# Designing an antibody Fv against an HMA domain-containing protein from Orenia

The target is an HMA domain-containing protein from Orenia: MKKKVYLENIESEEDLDLIKGNLKEIDEIKFVNVDAKDNSITATLKKQITDQKIKEGIKTVSDCHVEKIYDLD

The starting Fv, with heavy (HC) and light (LC) chains each numbered sequentially: VH: EVQLLESGGGLVQPGGSLRLSCAASGFTFSRYSMSWVRQAPGKGLEWVSAINYDGSEIYYADSVKGRFTISRDNSKNTLYLQMNSLRAEDTAVYYCAKRRSLKYYWGQGTLVTVSS VL: DIQMTQSPSSLSASVGDRVTITCRASQSINFLLNWYQQKPGKAPKLLIYAASRLQSGVPSRFSGSGSGTDFTLTISSLQPEDFATYYCQQGWQGLRVTFGQGTKVEIK

Predicted structure:
């Protein structure tokens, strides 16, 4: 199970690094990959997670916000 | 270069009101969350209030809730703090702060003195 | 609210000393902790963010470590310009922040 998250209001790769670091601490998430050219992240899941919990994890460390979330696989 | 310039501090009697302003320049103000942090003379830092980039989320410390109102005008690049029902314990230097990626960038502060 | 407790409240040290300041959170905040330096009459200056990341322009004698509830700021060799008050700050609650009470570092 994967979710692909597109982000707005990214200023630098530091935003993405902090978001990656914080999302990796969420129990439902196995690992996180960042695509800086696409302004997106892909979360590989251990178990289902709500879109709201992902959005909260992003908001905690940044002023970035979620443009779209796609379910993959 | 980021610049944050606080103003509106001064001497006021208990029960009075003041409005603080923070003029921002050197960055796109409307993309950033903003905060007020205060420091009483000889004391530590105390967070007061925060507002997100578009004003849709607003938070207050319990010590000021109901008395203080944070706001922003993104067309004027200005952050505000309306302070009502002031008490002696509100005496402090008030700092405006910009937040991005966990990092806070601070203004110079403005002194508020609440005294009979 | 998450409470942040610094130790010690003050310390005296000499130039060249290794100085260690600790900060404890009342609950886990993962790595979301910042350290600030403040000199009298000045605004706080960011030293360390996200527990261990050194802010640009900060001397390498400053370092941060820890995660969860226990965090440390270390100054490997104290310099005259390092006499100041140091604050930790949690970033776990997003825009709601809490500061430690401060640690004053004085010349011996």
């Amino acid at each position: 199970m994967k979710k692909k998250v597109y982000l707005e209001n990214i200023e630098s790769e530091e935003d993405l690094d902090l978001i990656k670091g914080n999302l990796k601490e969420i129990d439902e998430i196995k690992f996180v990959n960042v695509d800086a050219k696409d302004n997106s992240i892909t979360a590989t899941l251990k178990k289902q997670i709500t879109d709201q919990k992902i959005k909260e994890g992003i908001k905690t460390v940044s002023d970035c916000h979620v443009e779209k979330i796609y379910d993959l696989d | 270069e980021v610049q944050l310039l606080e103003s509106g501090g001064g001497l006021v009697q208990p029960g009075g009101s003041l409005r603080l302003s923070c003029a921002a320049s050197g960055f796109t103000f409307s993309r950033y969350s903003m905060s007020w942090v205060r420091q009483a003379p000889g004391k530590g830092l105390e967070w007061v209030s925060a507002i997100n980039y578009d004003g849709s989320e607003i938070y207050y410390a319990d010590s000021v809730k109901g008395r203080f109102t944070i706001s922003r005008d993104n067309s004027k690049n200005t952050l505000y703090l309306q302070m009502n029902s002031l008490r002696a314990e509100d005496t402090a230097v008030y700092y405006c702060a910009k937040r991005r990626s966990l990092k806070y960038y601070w203004g110079q502060g403005t002194l508020v003195t609440v005294s009979s | 609210d998450i409470q942040m407790t610094q130790s010690p409240s003050s310390l005296s040290a000499s130039v060249g000393d290794r100085v260690t300041i600790t900060c404890r959170a009342s609950q886990s905040i993962n790595f979301l902790l910042n350290w600030y330096q403040q000199k009298p009459g000045k605004a706080p200056k960011l030293l360390i963010y996200a527990a261990s990341r050194l802010q640009s322009g900060v001397p390498s004698r400053f370092s941060g470590s820890g995660s969860g509830t226990d965090f440390t700021l270390t100054i490997s060799s104290l310099q005259p310009e390092d006499f100041a008050t140091y604050y930790c700050q949690q970033g776990w609650q997003g825009l709601r922040v809490t500061f430690g009470q401060g640690t004053k570092v004085e010349i011996k």

All structures and outcomes here are computed predictions, and none comes from a laboratory measurement.

## 1. LC Y49->M + LC G91->D

What happens when a framework tyrosine becomes methionine and CDR-L3 gains an acid? The candidate ranks lower, so the starting Fv remains the working design.

LC Y49 hydrogen-bonds to target E14. Methionine lies against target E14 and L18 but has no hydroxyl to supply that bond, a plausible cost. LC D91, like the glycine, only grazes target T60.

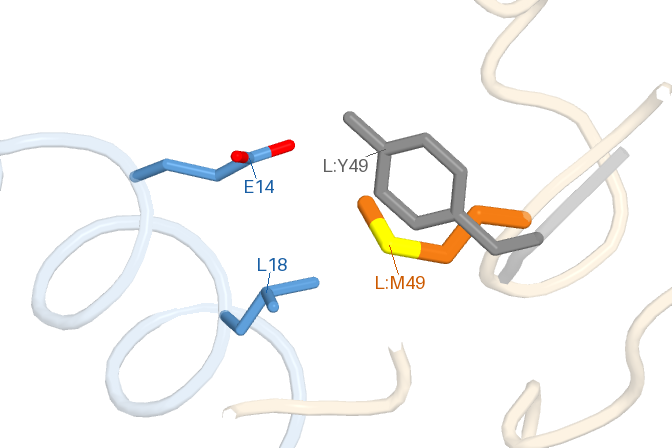
LC Y49->M with target E14 and L18, showing the old side chain in gray, the new one in orange and target residues in blue. Throughout, dashed lines are the polar contacts of just the one model drawn; the description keeps to bonds found in a majority of the models.

## 2. HC Y32->S + HC E57->D

How does the Fv respond to shorter side chains in CDR-H1 and CDR-H2? It ranks higher, and both mutations enter the working design.

HC D57 keeps the glutamate's salt bridge to target K59. HC position 32 gives up its ring contact with target E11 and just brushes D63. Meanwhile, HC R31 gains a hydrogen bond to the backbone of target I10, so the smaller serine may give its neighbor room to settle.

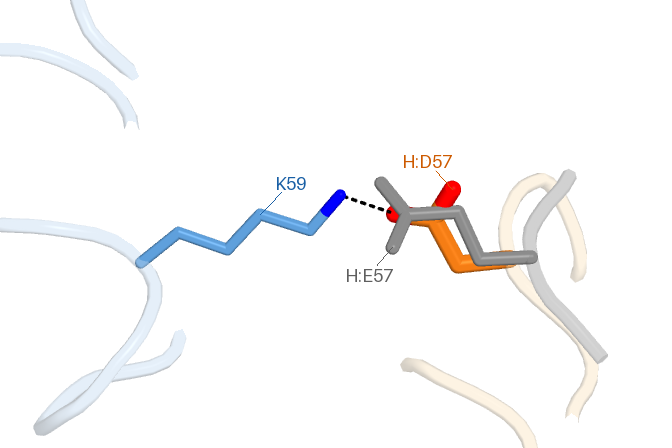
HC E57->D beside target K59.

## 3. HC R31->L + HC S101->E

What follows from a leucine in CDR-H1 and a glutamate in CDR-H3? This pair is expected to hurt badly and is dropped.

HC S101 hydrogen-bonds to target D15. Glutamate bonds to target S12 instead, but brings a negative charge close to E14 and D15, where repulsion is likely. HC L31 stays on target N9 while losing the arginine's contacts with I10 and E11.

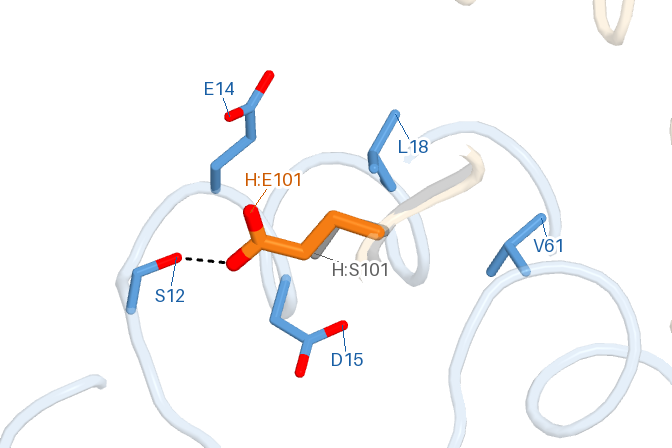
HC S101->E among target S12, E14, D15, L18 and V61.

## 4. HC R99->L + LC N30->M

Suppose polar residues in CDR-H3 and CDR-L1 turn hydrophobic: where does the candidate land? It ranks far lower, leaving the working design unchanged.

HC R99 donates a hydrogen bond to the backbone of target T60, which a leucine side chain cannot do, and LC N30 rests against target E25. The mutant has no reliable predicted placement, so its contacts cannot be read.

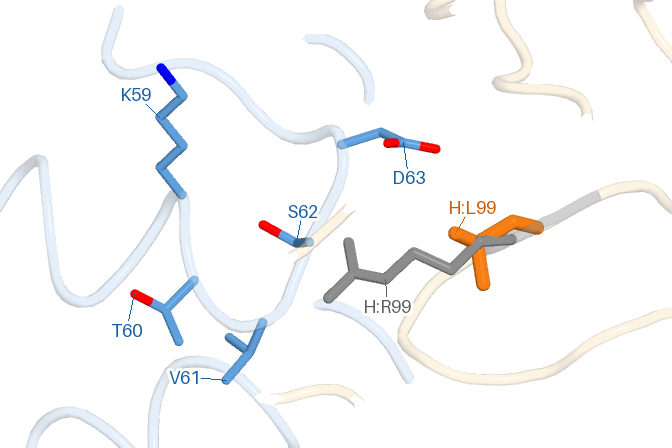
HC R99->L with target K59, T60, V61, S62 and D63.

## 5. HC R31->G + HC Y59->V

What does trimming CDR-H1 and CDR-H2 in this way do? The prediction is that it hurts, and neither mutation is kept.

HC G31 preserves the backbone hydrogen bond to target N9 but has no side chain to cover N9 and E11 or reach I10. HC V59 loses the tyrosine's faint touch on target K59. New bonds from HC Y53 to target H65 and HC K98 to target E11 apparently do not compensate.

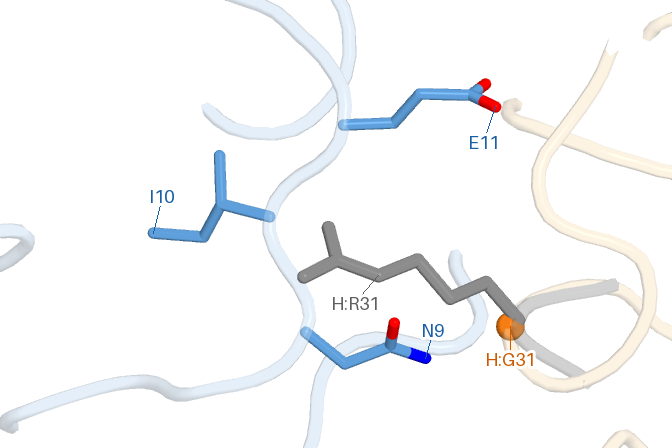
HC R31->G near target N9, I10 and E11.

## 6. HC Y53->P + LC R53->D

How do a proline in CDR-H2 and a charge reversal in CDR-L2 fare? They rank well below the working design and are discarded.

LC R53 forms salt bridges with target E14 and D17 and lies against L18. Aspartate loses all of this, as might be expected of an acid facing an acidic helix. HC P53 settles against target D63, which the tyrosine only skimmed, while HC R31 slips off target I10 and E11.

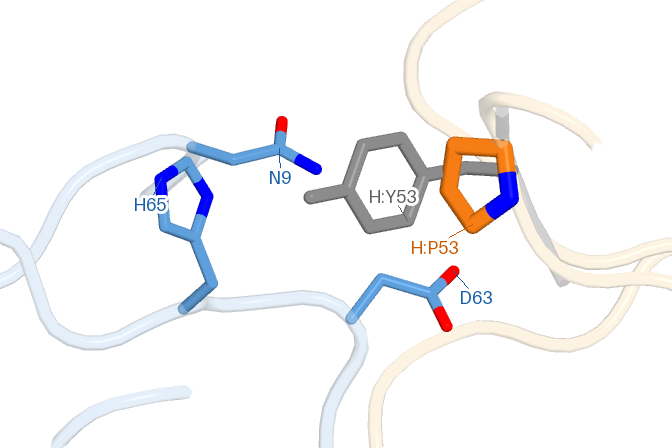
HC Y53->P with target N9, D63 and H65.

## 7. HC S33->A + LC R53->K

What about removing a CDR-H1 hydroxyl while exchanging one base for another in CDR-L2? The candidate ranks lower and is set aside.

HC A33 retains the backbone hydrogen bond to target D63 but loses the side-chain one. LC K53, though still positive, no longer bridges to target E14 or D17 and hardly meets L18. Arginine's reach and broad, flat tip may matter as well as its charge.

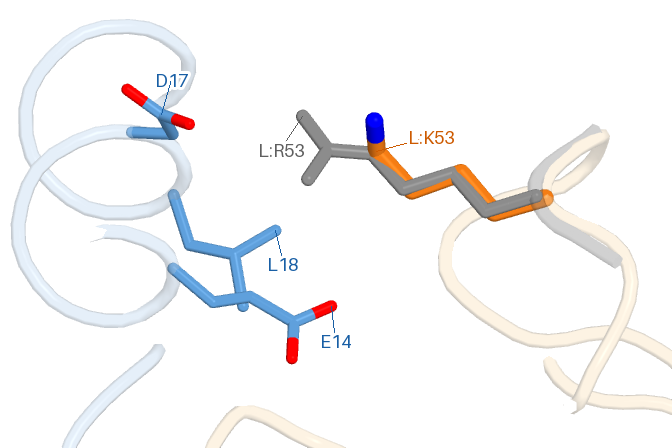
LC R53->K facing target E14, D17 and L18.

## 8. LC N30->D + LC F31->L

What comes of placing an acid and a leucine side by side in CDR-L1? Together they are expected to hurt severely, so neither is adopted.

LC F31 spreads its ring over target G21, N22 and E25, and LC N30 also meets E25. Aspartate could repel that glutamate, and leucine lacks a flat face. Both explanations are tentative, since the modelled pose becomes uncertain.

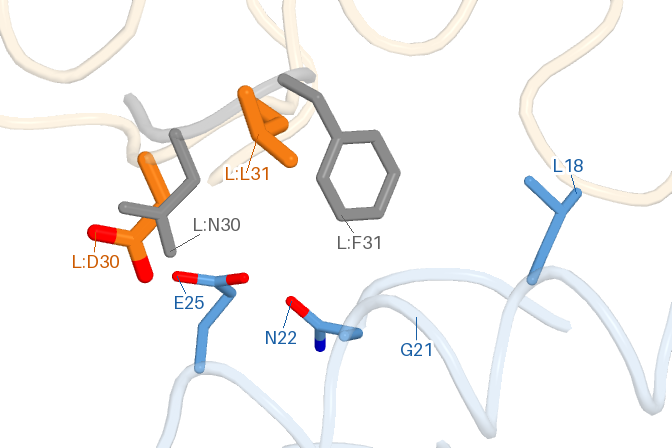
LC F31->L and LC N30->D with target L18, G21, N22 and E25.

## 9. HC R31->Y + HC S101->R

How does an aromatic ring in CDR-H1 combine with an extra positive charge in CDR-H3? The result ranks much lower and is not carried forward.

HC R101 replaces serine's hydrogen bond with salt bridges to target E11, E14 and D15. HC Y31 still covers target N9 and E11, losing only the bond to I10. These attractive-looking contacts do not explain the drop, though burying a bulky charged group may be costly.

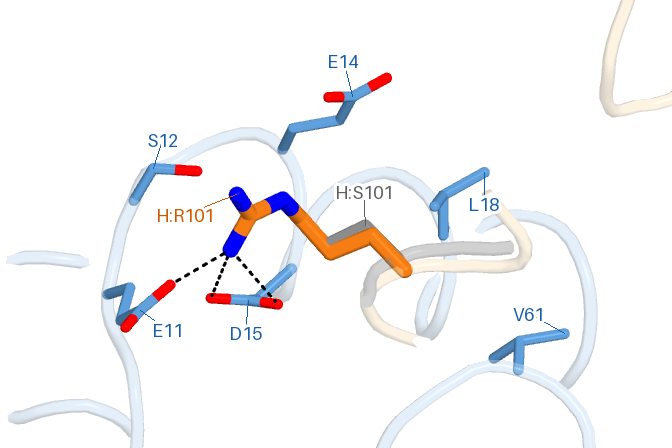
HC S101->R among target E11, S12, E14, D15, L18 and V61.

## 10. HC Y53->H + HC S101->T

What is the effect of a smaller ring in CDR-H2 and an added methyl group in CDR-H3? The working design stays, because this candidate ranks lower.

HC T101 keeps the hydrogen bond to target D15, adds another to S62 and touches L18. HC H53, like the tyrosine, makes little contact. However, HC R31 loses target I10 and E11, hinting that local gains come with a shift elsewhere.

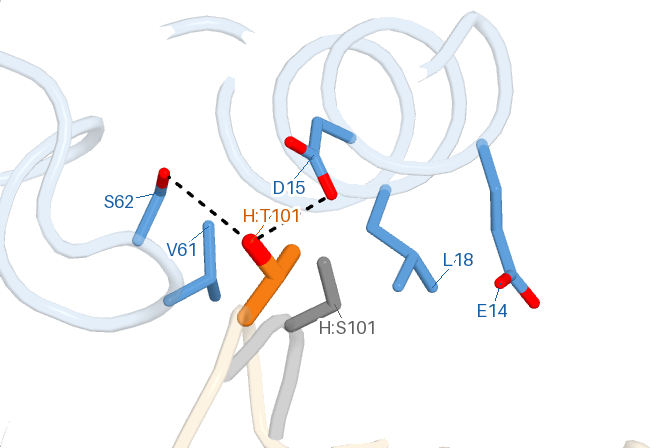
HC S101->T with target E14, D15, L18, V61 and S62.

## 11. HC L102->V + LC R53->Y

Where do a valine in CDR-H3 and a tyrosine in CDR-L2 leave the Fv? They leave it ranked far lower, and both are rejected.

HC L102 spans the hydrophobic target residues L18 and V61, whereas the shorter valine reaches only V61. LC Y53 makes no lasting contact, giving up target E14, D17 and L18. HC S101 also loses its bond to target D15, so the grip on this helix probably loosens broadly.

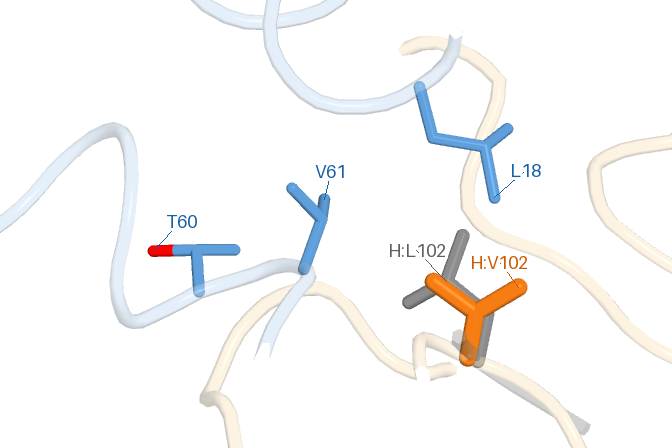
HC L102->V near target L18, T60 and V61.

## 12. HC S32->K + HC S101->T

What if the CDR-H3 threonine is paired with a lysine in CDR-H1? This combination is expected to hurt and is left behind.

HC K32 gains a salt bridge to target E11 that serine lacked, and HC T101 again bonds to target D15 and S62. Yet HC R31 again loses target I10 and E11, and HC R100 trades the backbone of target N9 for S12. The shared threonine may be nudging the loops, although it is never tested alone.

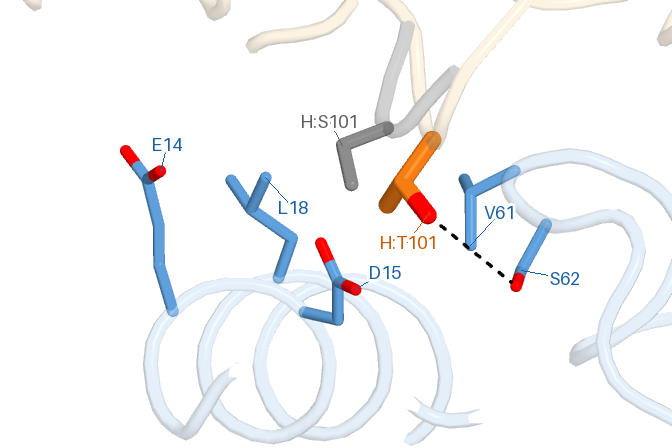
HC S101->T beside target E14, D15, L18, V61 and S62.

## 13. HC R31->Y + HC Y59->L

How does the CDR-H1 tyrosine do alongside a leucine in CDR-H2? The candidate falls far down the ranking, and the working design is retained.

HC Y31 keeps target N9 and E11 but not the bond to I10, and HC L59 loses a marginal contact with target K59. These small changes hardly account for so large a fall. Every replacement of HC R31 removes a positive charge near an acidic surface, which may contribute.

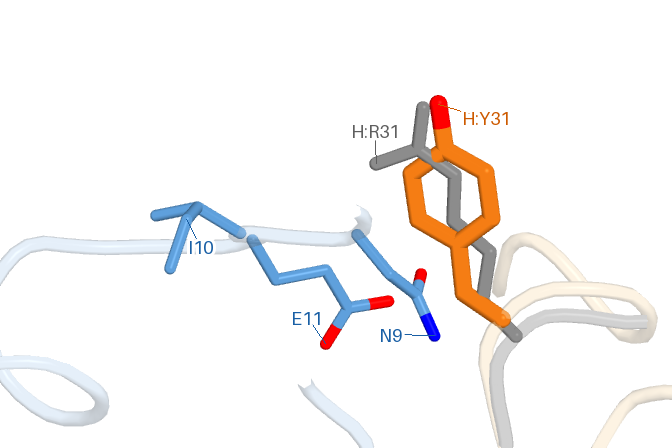
HC R31->Y with target N9, I10 and E11.

## 14. LC W92->Y + LC V97->I

What do two conservative swaps in CDR-L3 bring? They are expected to help, and both join the working design.

LC Y92 grazes target T60 as the tryptophan did, and LC position 97 stays clear of the target with either side chain. HC R31 even loses its bond to target I10, so that bond seems dispensable. The contacts offer no explanation for the gain; a better-seated loop is one possibility.

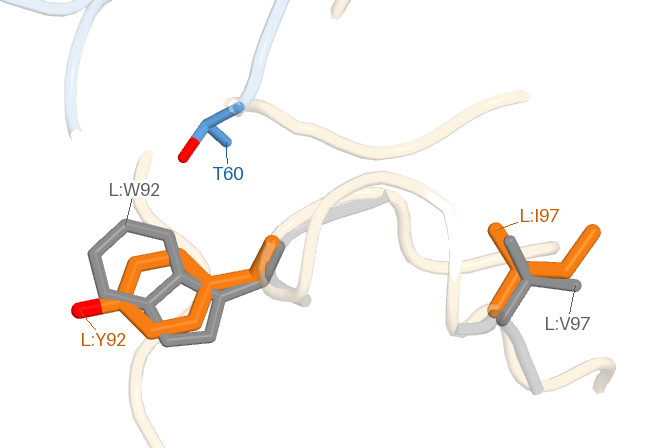
LC W92->Y and LC V97->I with target T60.

## 15. LC L32->S + LC R53->A

How does the Fv respond to small residues in CDR-L1 and CDR-L2? It ranks much lower, so the mutations go no further.

LC L32 sits against target V61, which serine scarcely reaches. LC A53 loses the arginine's salt bridge to target D17 and its contact with L18. Both changes uncover hydrophobic target surface, a likely cost despite a new hydrogen bond from LC N30 to target N22.

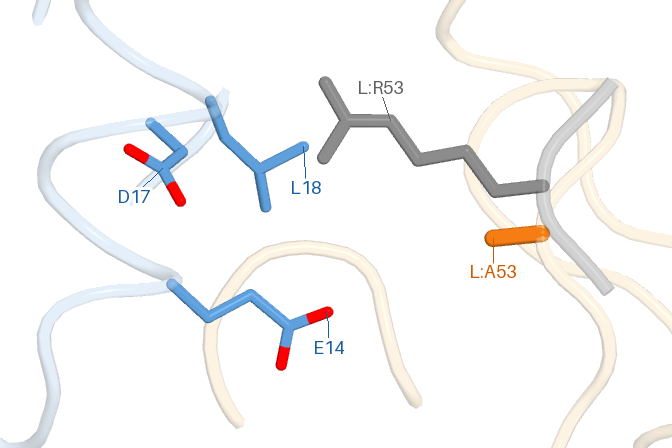
LC R53->A facing target E14, D17 and L18.

## 16. LC F31->Y + LC L32->W

What happens when neighboring CDR-L1 side chains grow? The pair is expected to hurt greatly and is not kept.

LC W32 extends beyond leucine's contact with target V61 to L18, G21 and N22, hydrogen-bonding to N22. But LC Y31 leaves the phenylalanine's place over target G21 and N22, only brushing E25, and LC R53 comes off target L18. The tryptophan may be crowding out its neighbors.

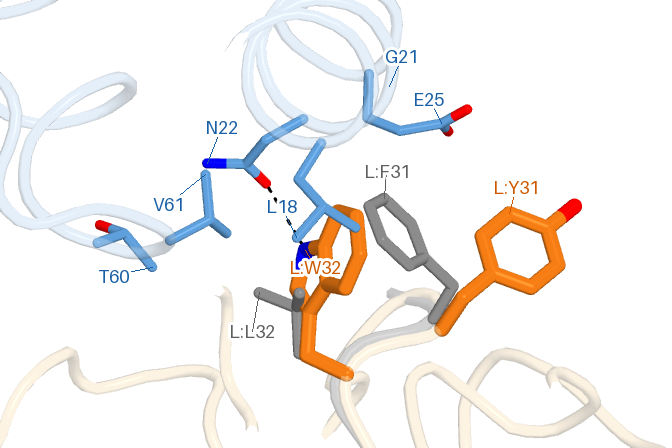
LC L32->W and LC F31->Y with target L18, G21, N22, E25, T60 and V61.

## 17. HC R100->K + LC G94->P

How do a lysine in CDR-H3 and a proline in CDR-L3 perform? This candidate ranks higher and becomes the working design.

LC P94 rests firmly on target T60, which glycine hardly reached, and may stiffen its loop. HC K100 touches target E11 without the arginine's salt bridge, and HC K103 loses its bridge to target E14. HC R99, however, gains a hydrogen bond to the backbone of target K59 and contacts with V61 and S62. A closer fit here may outweigh the lost charge pairs.

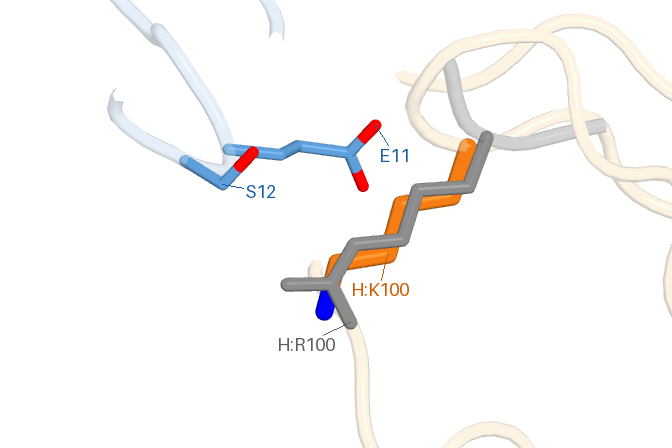
HC R100->K beside target E11 and S12.

## 18. LC F31->I + LC R53->P

What results from an isoleucine in CDR-L1 and a proline in CDR-L2? The candidate ranks far below the working design, which stands.

The mutations remove the LC F31 ring from target G21 and N22, and the LC R53 side chain from target E14, D17 and L18. No trustworthy pose emerges, plausibly because neither replacement can reproduce those holds on the helix.

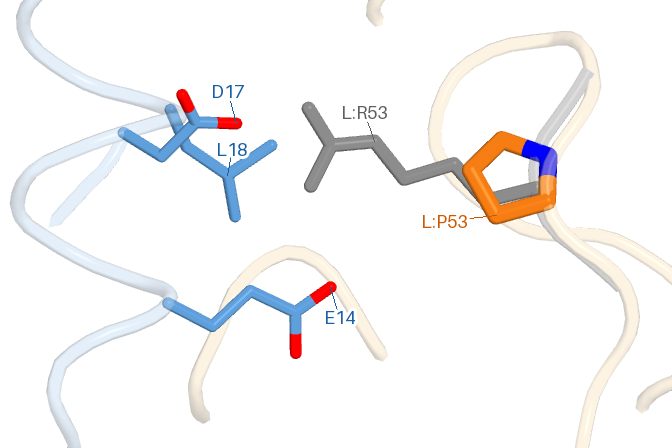
LC R53->P, with the variant laid onto the earlier design's pose, near target E14, D17 and L18.

## The final design and what the target favors

The best design overall is candidate 17: VH: EVQLLESGGGLVQPGGSLRLSCAASGFTFSRSSMSWVRQAPGKGLEWVSAINYDGSDIYYADSVKGRFTISRDNSKNTLYLQMNSLRAEDTAVYYCAKRKSLKYYWGQGTLVTVSS VL: DIQMTQSPSSLSASVGDRVTITCRASQSINFLLNWYQQKPGKAPKLLIYAASRLQSGVPSRFSGSGSGTDFTLTISSLQPEDFATYYCQQGYQPLRITFGQGTKVEIK

It carries HC Y32->S + HC E57->D + HC R100->K + LC W92->Y + LC G94->P + LC V97->I. It ranks far above the start, with a confidently predicted interface.

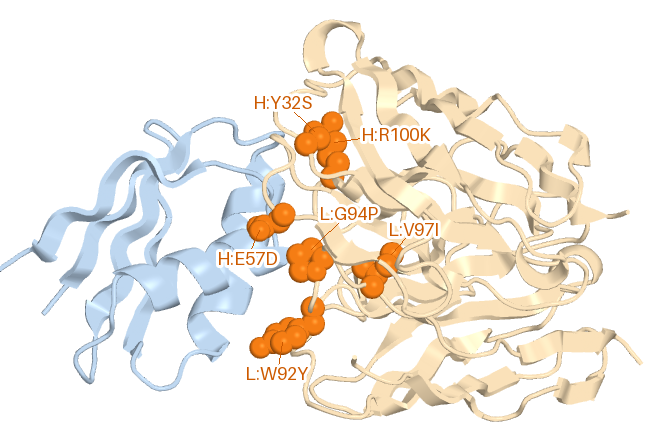
The whole final complex, with the target pale blue, the binder pale orange and side chains that differ from the start as orange spheres.

Because mutations come in pairs, preferences at single positions are inferences. The predictions favor a hydrophobic center, with leucine at HC 102 covering target L18 and V61, leucine at LC 32 against V61, and a phenylalanine at LC 31 lying over target G21 and N22.

Around that center, they favor well-placed hydrogen-bond donors and positive charges. LC R53 pairs with target E14 and D17, LC Y49 bonds to E14, and LC N30 bonds to N22. A small serine at HC 101 suits target S12 and D15. HC S33 and HC R99 hold target D63, with the arginine also bonding to the backbone of K59 and T60. HC R31 covers target N9, while HC K98 and HC K100 meet E11.

The gains come with modest changes at the rim, including tyrosine at LC 92 and proline at LC 94 against target T60. The predictions argue against acids facing target E14, D15, D17 or E25, anything larger than serine at HC 101, shrinking or enlarging the central leucines, and replacing HC R31, HC R99, LC F31 or LC R53. On this target, added salt bridges do not by themselves signal stronger predicted binding.